# A nanobody at the tryptophan patch of toxin CcdB

A tryptophan marks this site on toxin CcdB from Burkholderiales. It sits among strands that also carry isoleucine and phenylalanine, with arginine-bearing helices bordering the nonpolar surface. The binder is a 122-residue nanobody. All structures and outcomes described here are model predictions, and none has been checked by experiment.

Target sequence: MAQFDVYTNPMADQRARIPYWLDLQSDHIAQLGSRVIIPLRTLSSMGPRIDGLQPLVTVGQQELCADVPSVASFPARLLKTPHSSIATQRHDLIAALDYLLSGF

Starting binder sequence: EVQLQASGGGFVQPGGSLRLSCAASGSDFSDLNMGWFRQAPGKEREFVSAITADSSGTSYYADSVKGRFTISRDNSKNTVYLQMNSLRAEDTATYYCAPWFKLFGRNAFLYWGQGTQVTVSS

The predicted pose of the binder on its target:
Amino acid sequence: MAQFDVYTNPMADQRARIPYWLDLQSDHIAQLGSRVIIPLRTLSSMGPRIDGLQPLVTVGQQELCADVPSVASFPARLLKTPHSSIATQRHDLIAALDYLLSGF
Amino acid sequence: EVQLQASGGGFVQPGGSLRLSCAASGSDFSDLNMGWFRQAPGKEREFVSAITADSSGTSYYADSVKGRFTISRDNSKNTVYLQMNSLRAEDTATYYCAPWFKLFGRNAFLYWGQGTQVTVSS
Repeated sequence: MAQFDVYTNPMADQRARIPYWLDLQSDHIAQLGSRVIIPLRTLSSMGPRIDGLQPLVTVGQQELCADVPSVASFPARLLKTPHSSIATQRHDLIAALDYLLSGF
Repeated sequence: EVQLQASGGGFVQPGGSLRLSCAASGSDFSDLNMGWFRQAPGKEREFVSAITADSSGTSYYADSVKGRFTISRDNSKNTVYLQMNSLRAEDTATYYCAPWFKLFGRNAFLYWGQGTQVTVSS
């Protein structure tokens, strides 16, 4: 598991609205028993997005909202094999985290 | 690999009792909230009971089973139990156990392992 790994949402009844979870935890902090995750939401399940805090990302051919303010902790041992990675889209995600934490 | 195995189901007459077991393997579940849910054919999954991981071991029950069912856990055996008394026809379902969390605005269960069938019929 690595930062920006994308997991199929293991909660099947949520997948229509939240197809994936995104791992945001740094690769340098891998020894914790938990990972920091956010939901990747379908645009149809969202109200208005907050620019800069909820960036758009692409997983495969699907455009999704990275709902950074909905950050949560999840046990690492319960995460299965990643579906994919969006590390190439990290700039907007890191900027959203910085904005959430610092207001900039 | 984390695995959950529910067992102890069977056929029982109304008013009877069963004890379900949920054994976890591949990881220690003593630090996780655990729960039972059930699903009858053609119906949505229904919360039955949950027990927290904290030192108090707080138990929760759906109104439909309160007073009849008792959840417990034995962390030395990595196992959760559901004692079901005064069973009724409406308790007929497949019973599943799982860790549960409150994530992204909803309670959620992870890992729908193999369930165990409970059939209550005269």

Numbering runs sequentially along each chain and follows no antibody scheme. At the start, the binder's CDR3 loop lays Phe101, Leu103, Phe104 and Leu110 across the surface around target Met11, Trp21 and Phe74. Its CDR1 loop meets target Arg77 through Ser27, Asp28 and Asp31. In each trial, the edited residues belong to the binder.

## Trial 1: Asp31Ala, Phe101Ser and Leu103Phe

Swapped into the starting design, Asp31Ala, Phe101Ser and Leu103Phe are predicted to impair binding severely. No reliable pose emerges. Alanine cannot keep the CDR1 salt bridge to target Arg77, and serine lacks the CDR3 ring that covers target Phe74, Pro75 and Leu78. Phenylalanine also adds bulk beside target Trp21. Any of these could contribute, and the starting design stays.

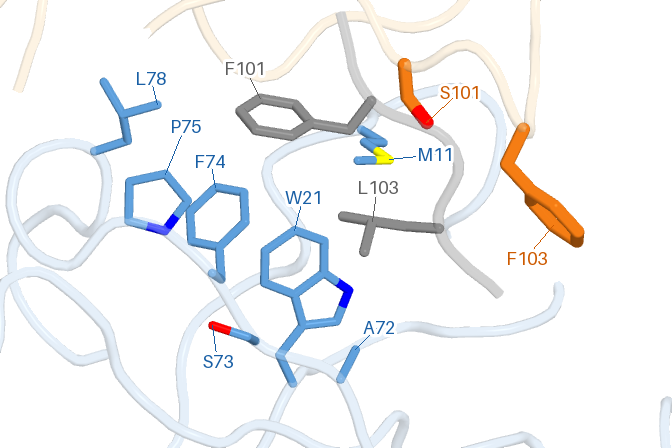
Leu103Phe and Phe101Ser, laid onto the earlier pose near target Met11, Trp21 and Phe74, with old side chains gray, new ones orange and target residues blue. Only one of the repeated predictions is pictured each time, with dashes for its possible hydrogen bonds; the discussion ignores those that don't recur across predictions.

## Trial 2: Leu110His

When you put Leu110His into the binder, predicted affinity falls. The CDR3 leucine nestles against target Pro10, Met11, Phe74 and Leu78, whereas the histidine variant has no dependable pose. A polar, flat imidazole probably suits these nonpolar neighbours poorly, and leucine is kept.

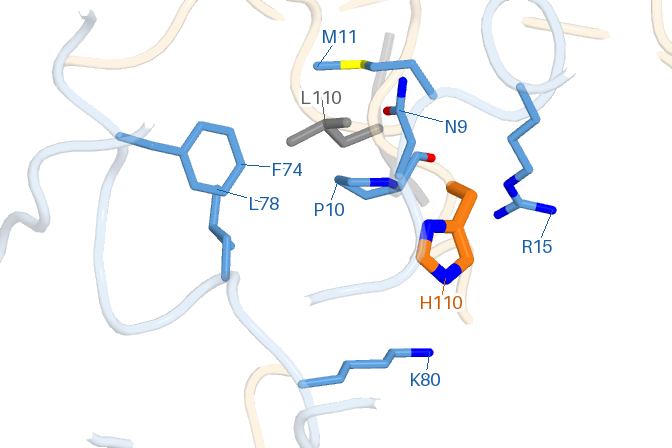
Leu110His beside target Pro10, Met11, Phe74 and Leu78.

## Trial 3: Ser27Thr, Arg106His and Tyr111Asp

The combination of Ser27Thr, Arg106His and Tyr111Asp is worth a look, because it improves predicted binding. In CDR1, Thr27 keeps the hydrogen bond to target Arg77 and adds packing against it. In CDR3, His106 replaces a positive charge that lay near target Arg17, and only grazes target Gln14.

Tyr111 had no lasting contact, but Asp111 forms a salt bridge with target Arg15 and a backbone-to-backbone hydrogen bond with target Pro10. A better charge match is a plausible explanation, though this trial cannot divide the credit. All three edits carry forward.

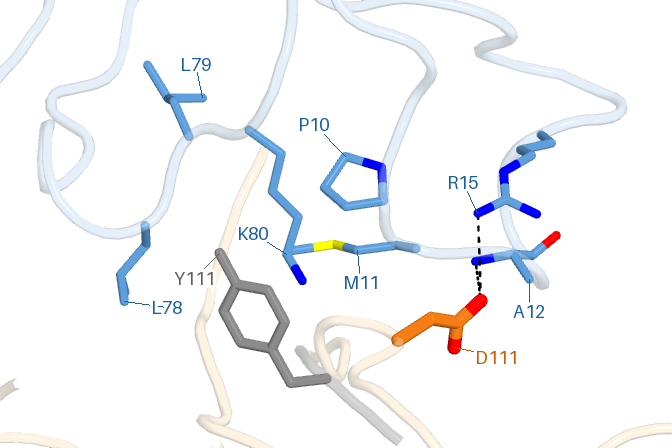
Tyr111Asp near target Pro10, Ala12 and Arg15.

## Trial 4: Leu110Val

Swapped into the best design so far, Leu110Val leaves predicted binding about the same. The shorter valine retains target Phe74 but gives up Pro10, Met11 and Leu78, while binder Pro99 now rests against target Leu78. That new contact may offset the loss. The position appears to tolerate a smaller aliphatic residue, but leucine stays.

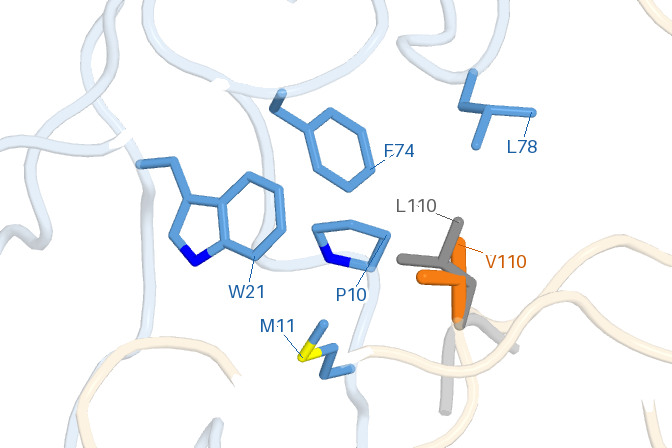
Leu110Val among target Pro10, Met11, Phe74 and Leu78.

## Trial 5: Asp28Trp, Phe104Ile and Leu110Ile

When you put Asp28Trp, Phe104Ile and Leu110Ile into the binder, predicted affinity falls steeply, and the binder cannot be placed with confidence. Asp28 had formed a backbone hydrogen bond with target Arg77, and Phe104 had spanned target Ile18, Trp21, Ile37, Ile38, Pro39, Ser70 and Ala72.

Isoleucine may cover that surface poorly, but the bulk at 28 and the altered branching at 110 are also possible causes. The set is dropped.

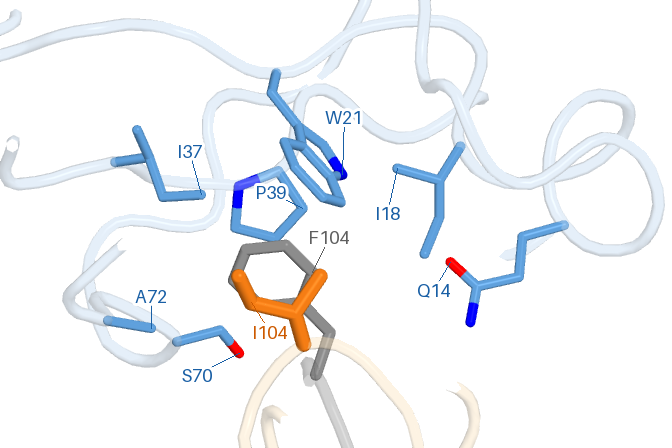
Phe104Ile near target Ile18, Trp21, Ile37 and Pro39.

## Trial 6: Phe104Gln

Phe104Gln deserves a look, because on its own it greatly impairs predicted binding and leaves no trustworthy pose. It replaces the CDR3 ring lying among target Trp21, Ile37, Ile38 and Pro39 with a flexible, polar amide. Glutamine probably gives up water on burial without recovering the packing of phenylalanine. Phe104 is retained.

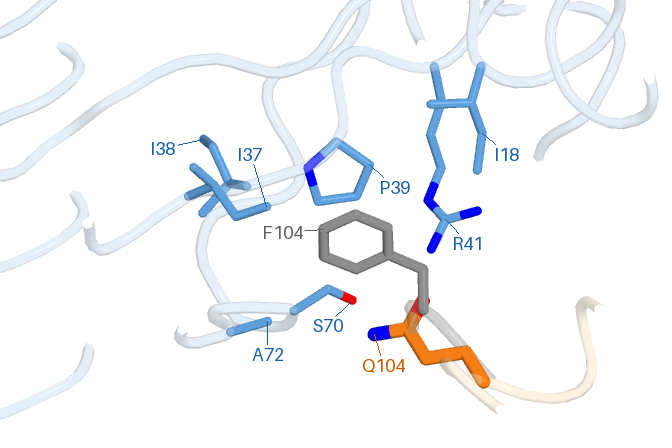
Phe104Gln, laid onto the earlier pose beside target Ile37, Ile38, Pro39 and Ala72.

## Trial 7: Leu32Ser, Ala108Phe and Phe109Ile

Introduced into the best design so far, Leu32Ser, Ala108Phe and Phe109Ile sharply weaken modelled binding, and no convincing pose results. Leu32 in CDR1 had only brushed target Arg77 and Leu78, and Phe109 in CDR3 had only brushed target Pro10 and Met11.

Ala108 had rested against target Met11 and Gln14, where a large ring might not fit. The other two edits could disturb the loops themselves, so the cause is unresolved. None is kept.

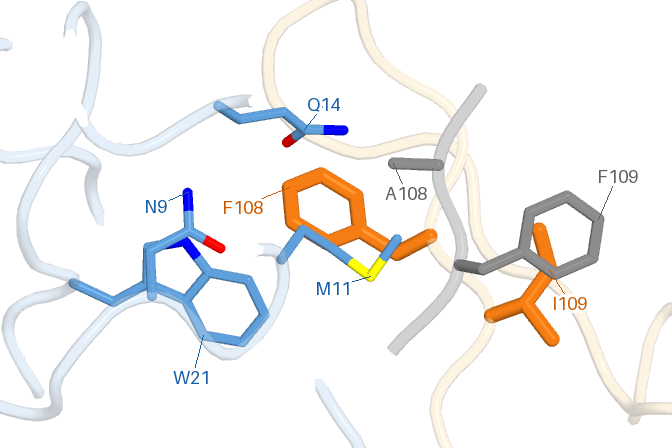
Ala108Phe and Phe109Ile near target Asn9, Met11, Gln14 and Trp21.

## Trial 8: Asn107Trp

When you put Asn107Trp into the binder, predicted affinity rises. Neither asparagine nor tryptophan holds a persistent target contact at this CDR3 position, so the contacts do not explain the gain. An effect on loop shape is conceivable but unproven. Trp107 joins the best design so far.

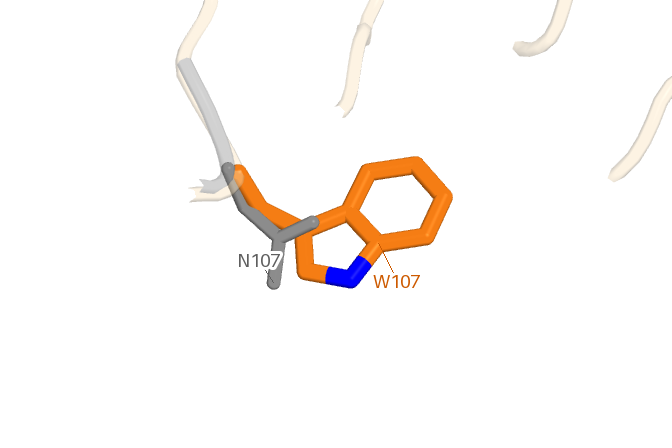
Asn107Trp, with no target residue close enough to be drawn.

## Trial 9: Phe101Tyr, Phe104Tyr and Asp111Lys

Phe101Tyr, Phe104Tyr and Asp111Lys merit a look, because together they severely impair predicted binding. The variant has no reliable pose. The tyrosines add hydroxyls to rings in largely nonpolar surroundings, one by target Phe74 and the other by target Trp21.

Lysine reverses the charge near target Arg15, although Asp111's contacts in this background are with target Pro10 and Ala12. Hydroxyl burial and charge repulsion are both possible costs, and all three edits are discarded.

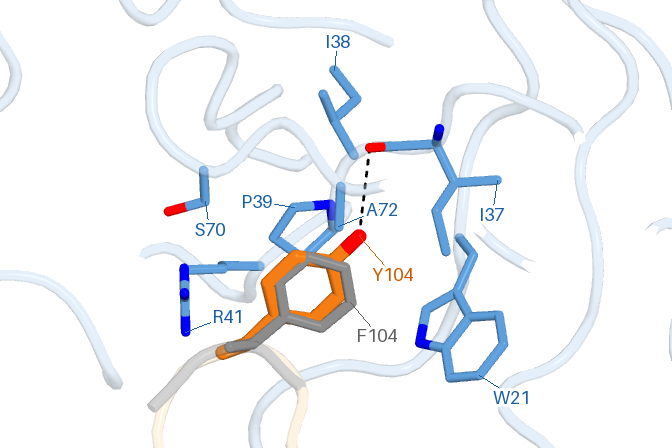
Phe104Tyr near target Trp21, Ile37, Pro39 and Ser70.

## Trial 10: Phe101Leu

Swapped into the best design so far, Phe101Leu is predicted to impair binding. Leucine still meets target Met11 and Phe74, but no longer reaches Pro75 or Leu78. Both side chains are hydrophobic, which suggests that the breadth of the aromatic ring matters here. Phenylalanine stays.

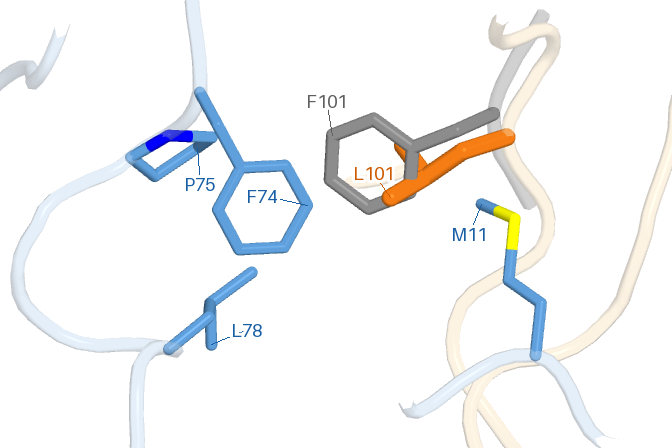
Phe101Leu beside target Met11, Phe74, Pro75 and Leu78.

## Trial 11: Asp111Tyr

When you put Asp111Tyr into the binder, restoring the starting residue, predicted affinity drops a long way. The backbone hydrogen bond to target Pro10 and the packing on target Ala12 disappear. Tyrosine instead leans on target Leu78 and Lys80 and hydrogen-bonds to the Leu78 backbone.

These contacts seem a poor exchange, perhaps because aspartate holds the end of CDR3 better against Pro10. Asp111 is kept.

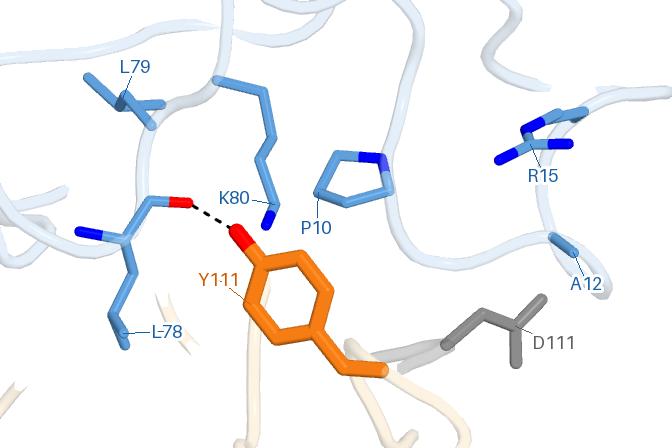
Asp111Tyr among target Pro10, Ala12, Leu78 and Lys80.

## Trial 12: Thr27Trp, Leu32Val and Phe104Lys

The set Thr27Trp, Leu32Val and Phe104Lys is instructive, because it greatly weakens computed binding and yields no credible pose. Tryptophan replaces a small hydrogen-bonding partner of target Arg77, and valine shortens a side chain that now lies against target Leu78.

Lysine brings a charge to the nonpolar surface around target Trp21. That would fit the result with glutamine at 104, but its share is not isolated. The set is rejected.

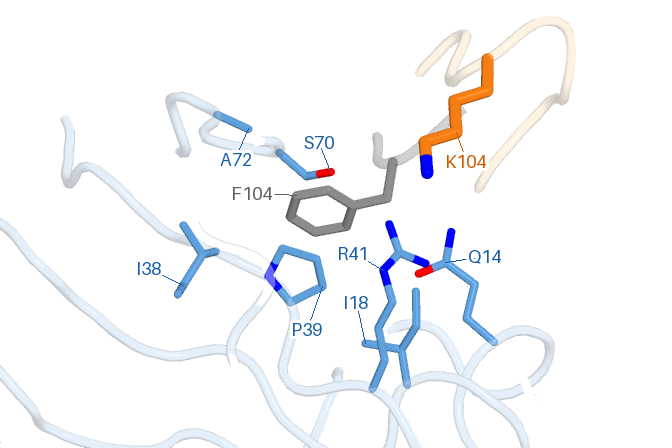
Phe104Lys, laid onto the earlier pose near target Ile18, Ile38, Pro39 and Arg41.

## Trial 13: Leu110Phe

Placed in the best design so far, Leu110Phe is predicted to impair binding severely. The ring retains target Pro10 and Phe74 but loses Met11. Binder Phe101 also leaves target Met11, while framework Val2 gains contact with target Leu78.

Valine at 110 lost Met11 at no clear cost, so that loss alone is an unlikely explanation. With histidine also unfavorable, the position may simply be ill-shaped for a ring. Leucine remains.

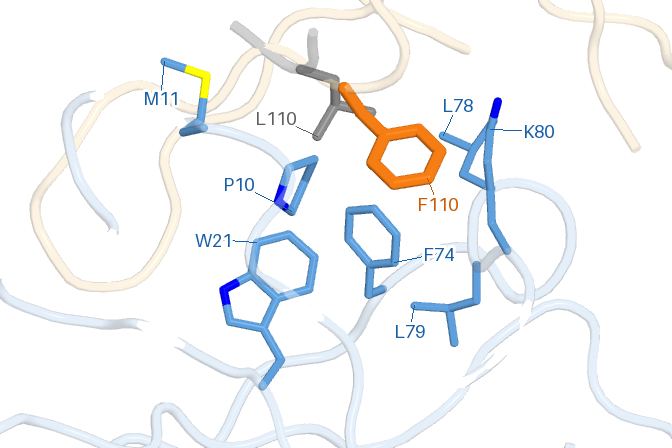
Leu110Phe near target Pro10, Met11, Phe74 and Leu78.

## Trial 14: Thr27Glu, Leu103Trp and Ala108Leu

When you put Thr27Glu, Leu103Trp and Ala108Leu into the binder, predicted affinity plunges and no pose can be trusted. Glutamate might be expected to complement target Arg77, as the threonine hydrogen bond did, but any benefit is hidden here. The other edits enlarge two CDR3 residues that both adjoin target Met11, so crowding is plausible. None carries forward.

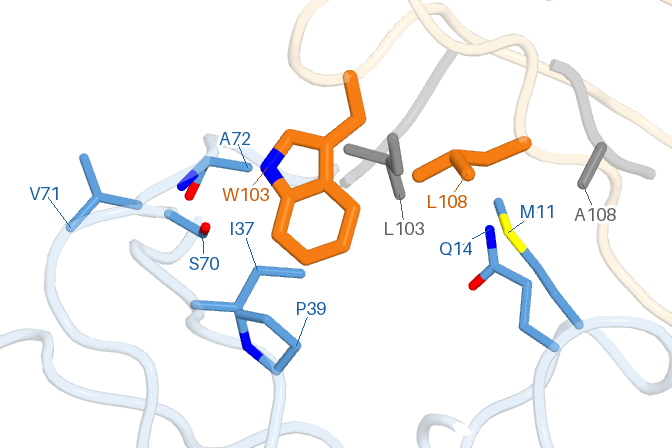
Leu103Trp and Ala108Leu, laid onto the earlier pose near target Met11, Gln14, Ile37 and Ala72.

## Trial 15: Leu103Phe

Leu103Phe is worth examining alone, because it greatly impairs predicted binding. Phenylalanine keeps leucine's packing on target Met11, Trp21 and Phe74 and the backbone hydrogen bond to target Gln14. It even extends to target Ile37, Ala72 and Ser73.

No lost contact explains the decline. The ring may strain the loop or crowd neighbouring binder Phe104, which also uses Ile37 and Ala72. Leu103 stays.

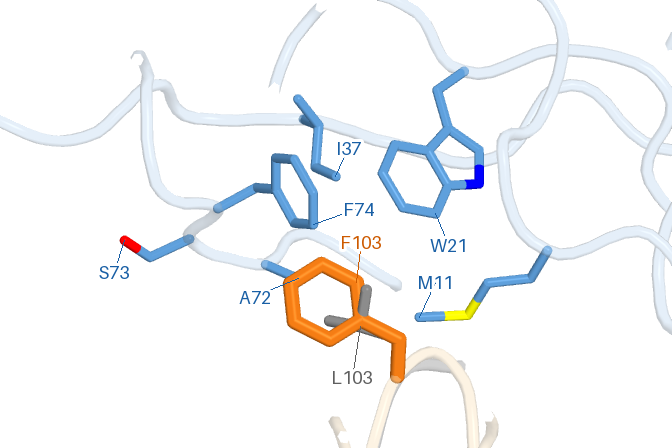
Leu103Phe among target Met11, Trp21, Ile37, Ala72 and Phe74.

## Trial 16: Asp31Ser

Swapped into the best design so far, Asp31Ser weakens predicted binding. The salt bridge to target Arg77 gives way to a glancing contact, and binder Asp28 loses its backbone hydrogen bond to the same arginine. The carboxylate probably helps hold Arg77 where the rest of CDR1 can engage it. Aspartate is retained.

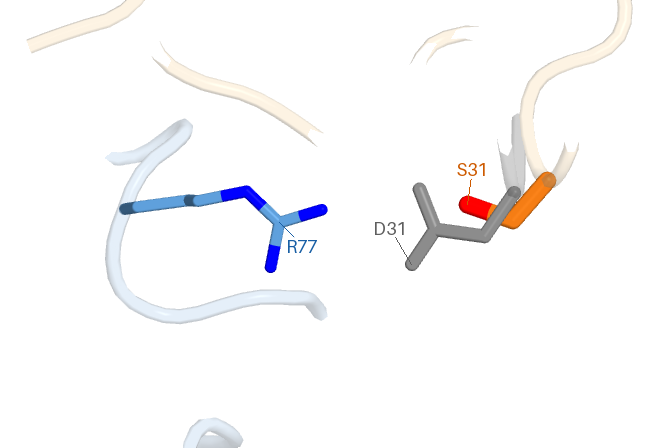
Asp31Ser beside target Arg77.

## Trial 17: Ala108Gly

When you put Ala108Gly into the binder, predicted affinity rises. Alanine packed against target Met11, which glycine only skims. Binder Phe101 also loses target Met11, and binder Trp112 loses target Lys80.

These losses do not account for a gain. Glycine may relieve crowding or permit a more comfortable backbone turn, consistent with the poor showing of the sets that enlarged this position. Gly108 carries forward.

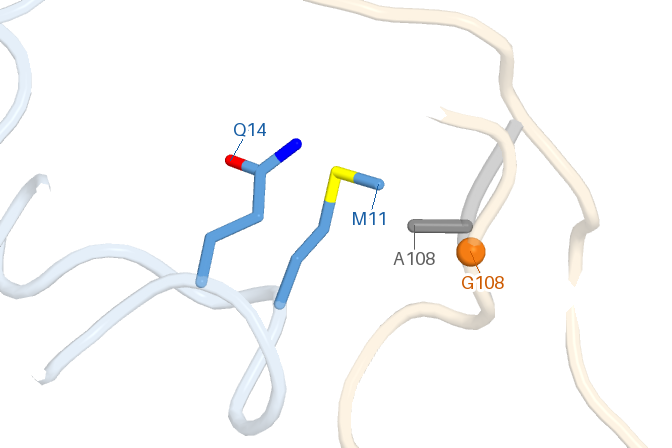
Ala108Gly near target Met11 and Gln14.

## Trial 18: Asp111Tyr with glycine at 108

Asp111Tyr is worth a second look, because it also impairs predicted binding in this background, though less severely. Aspartate here has both the backbone hydrogen bond to target Pro10 and the salt bridge to target Arg15. Tyrosine loses them, packs against target Pro10, Leu78 and Lys80, and hydrogen-bonds to the Leu78 backbone.

The Pro10 hydrogen bond is lost in both comparisons, which suggests that it matters. Asp111 stays.

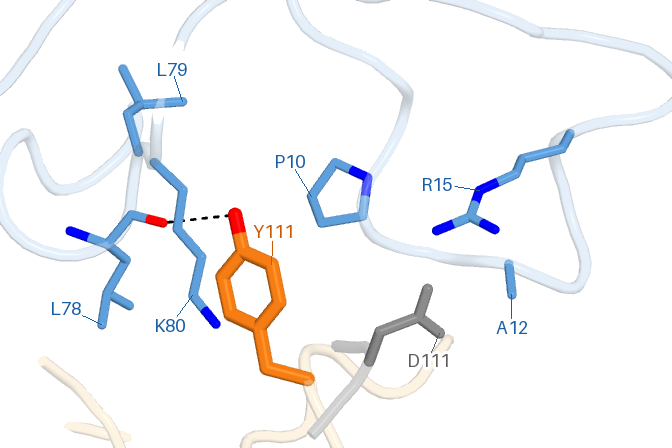
Asp111Tyr near target Pro10, Arg15, Leu78 and Lys80.

## Trial 19: Leu32Ser, Gly108Ile and Leu110Ile

Swapped into the best design so far, Leu32Ser, Gly108Ile and Leu110Ile are predicted to impair binding severely, and the binder shifts on the target. Ser32 loses target Leu78. Ile108 presses on target Met11 and Trp21, while Ile110 keeps target Pro10, Phe74 and Leu78 but loses Met11.

Binder Trp107 gains a backbone hydrogen bond to target Gln14, but Thr27 and Asp28 both release target Arg77. Repacking CDR3 may pull CDR1 out of place, although the serine could also be responsible. The edits are dropped.

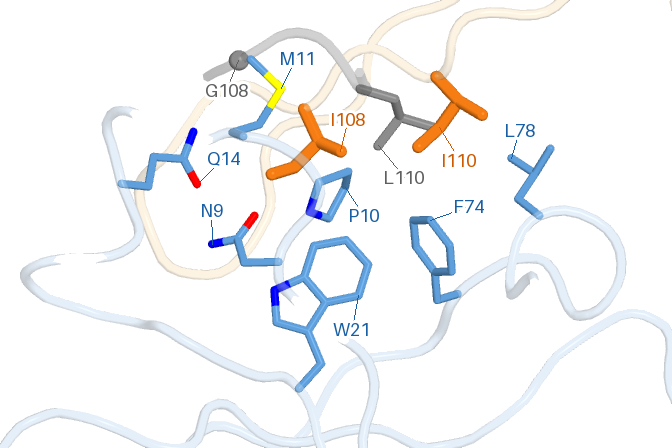
Leu110Ile and Gly108Ile near target Pro10, Met11, Trp21 and Phe74.

## The resulting design

The best design overall comes from trial 17 and carries Ser27Thr, Arg106His, Asn107Trp, Ala108Gly and Tyr111Asp. It is predicted to bind far better than the starting design, with a confidently modelled interface.

Final binder sequence: EVQLQASGGGFVQPGGSLRLSCAASGTDFSDLNMGWFRQAPGKEREFVSAITADSSGTSYYADSVKGRFTISRDNSKNTVYLQMNSLRAEDTATYYCAPWFKLFGHWGFLDWGQGTQVTVSS

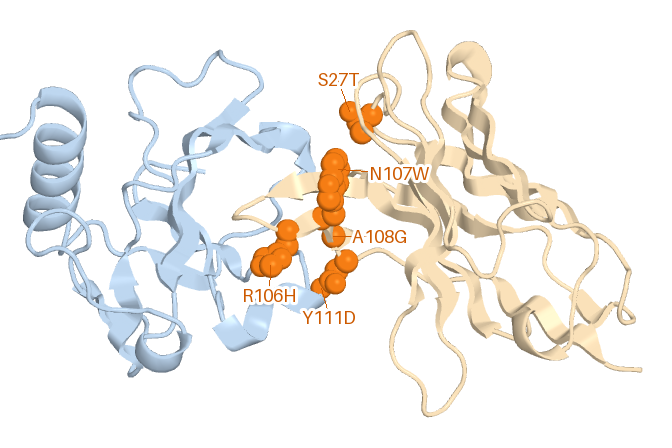
The whole final complex, with the target pale blue, the binder pale orange and side chains that differ from the start shown as orange spheres.

## What this target wants from a binder

The predictions favor a closely fitted hydrophobic CDR3. Binder Phe104 covers the surface around target Trp21, Ile37 and Pro39, and no tested replacement fares well, though only glutamine is tested alone. Phe101 reaches across target Phe74, Pro75 and Leu78 better than leucine does. Positions 103 and 110, beside target Met11 and Phe74, suit leucine, with valine tolerated at 110.

At the edges, the predictions favor acidic partners for the target's arginines. Binder Asp31 pairs with target Arg77, supported by Thr27 and a backbone hydrogen bond involving Asp28, while Leu32 rests on target Leu78. Binder Asp111 holds target Pro10 through its backbone and can pair with target Arg15. Glycine at 108 and tryptophan at 107 are also favored, for reasons the contacts leave open.

The predictions argue against rings at 103 and 110, a polar side chain at 104, and removing the carboxylate at 31 or 111. Bulk at 108 is suspect too, though it appears only in combined edits. On this target, a side chain that touches more of the surface can still give weaker predicted binding.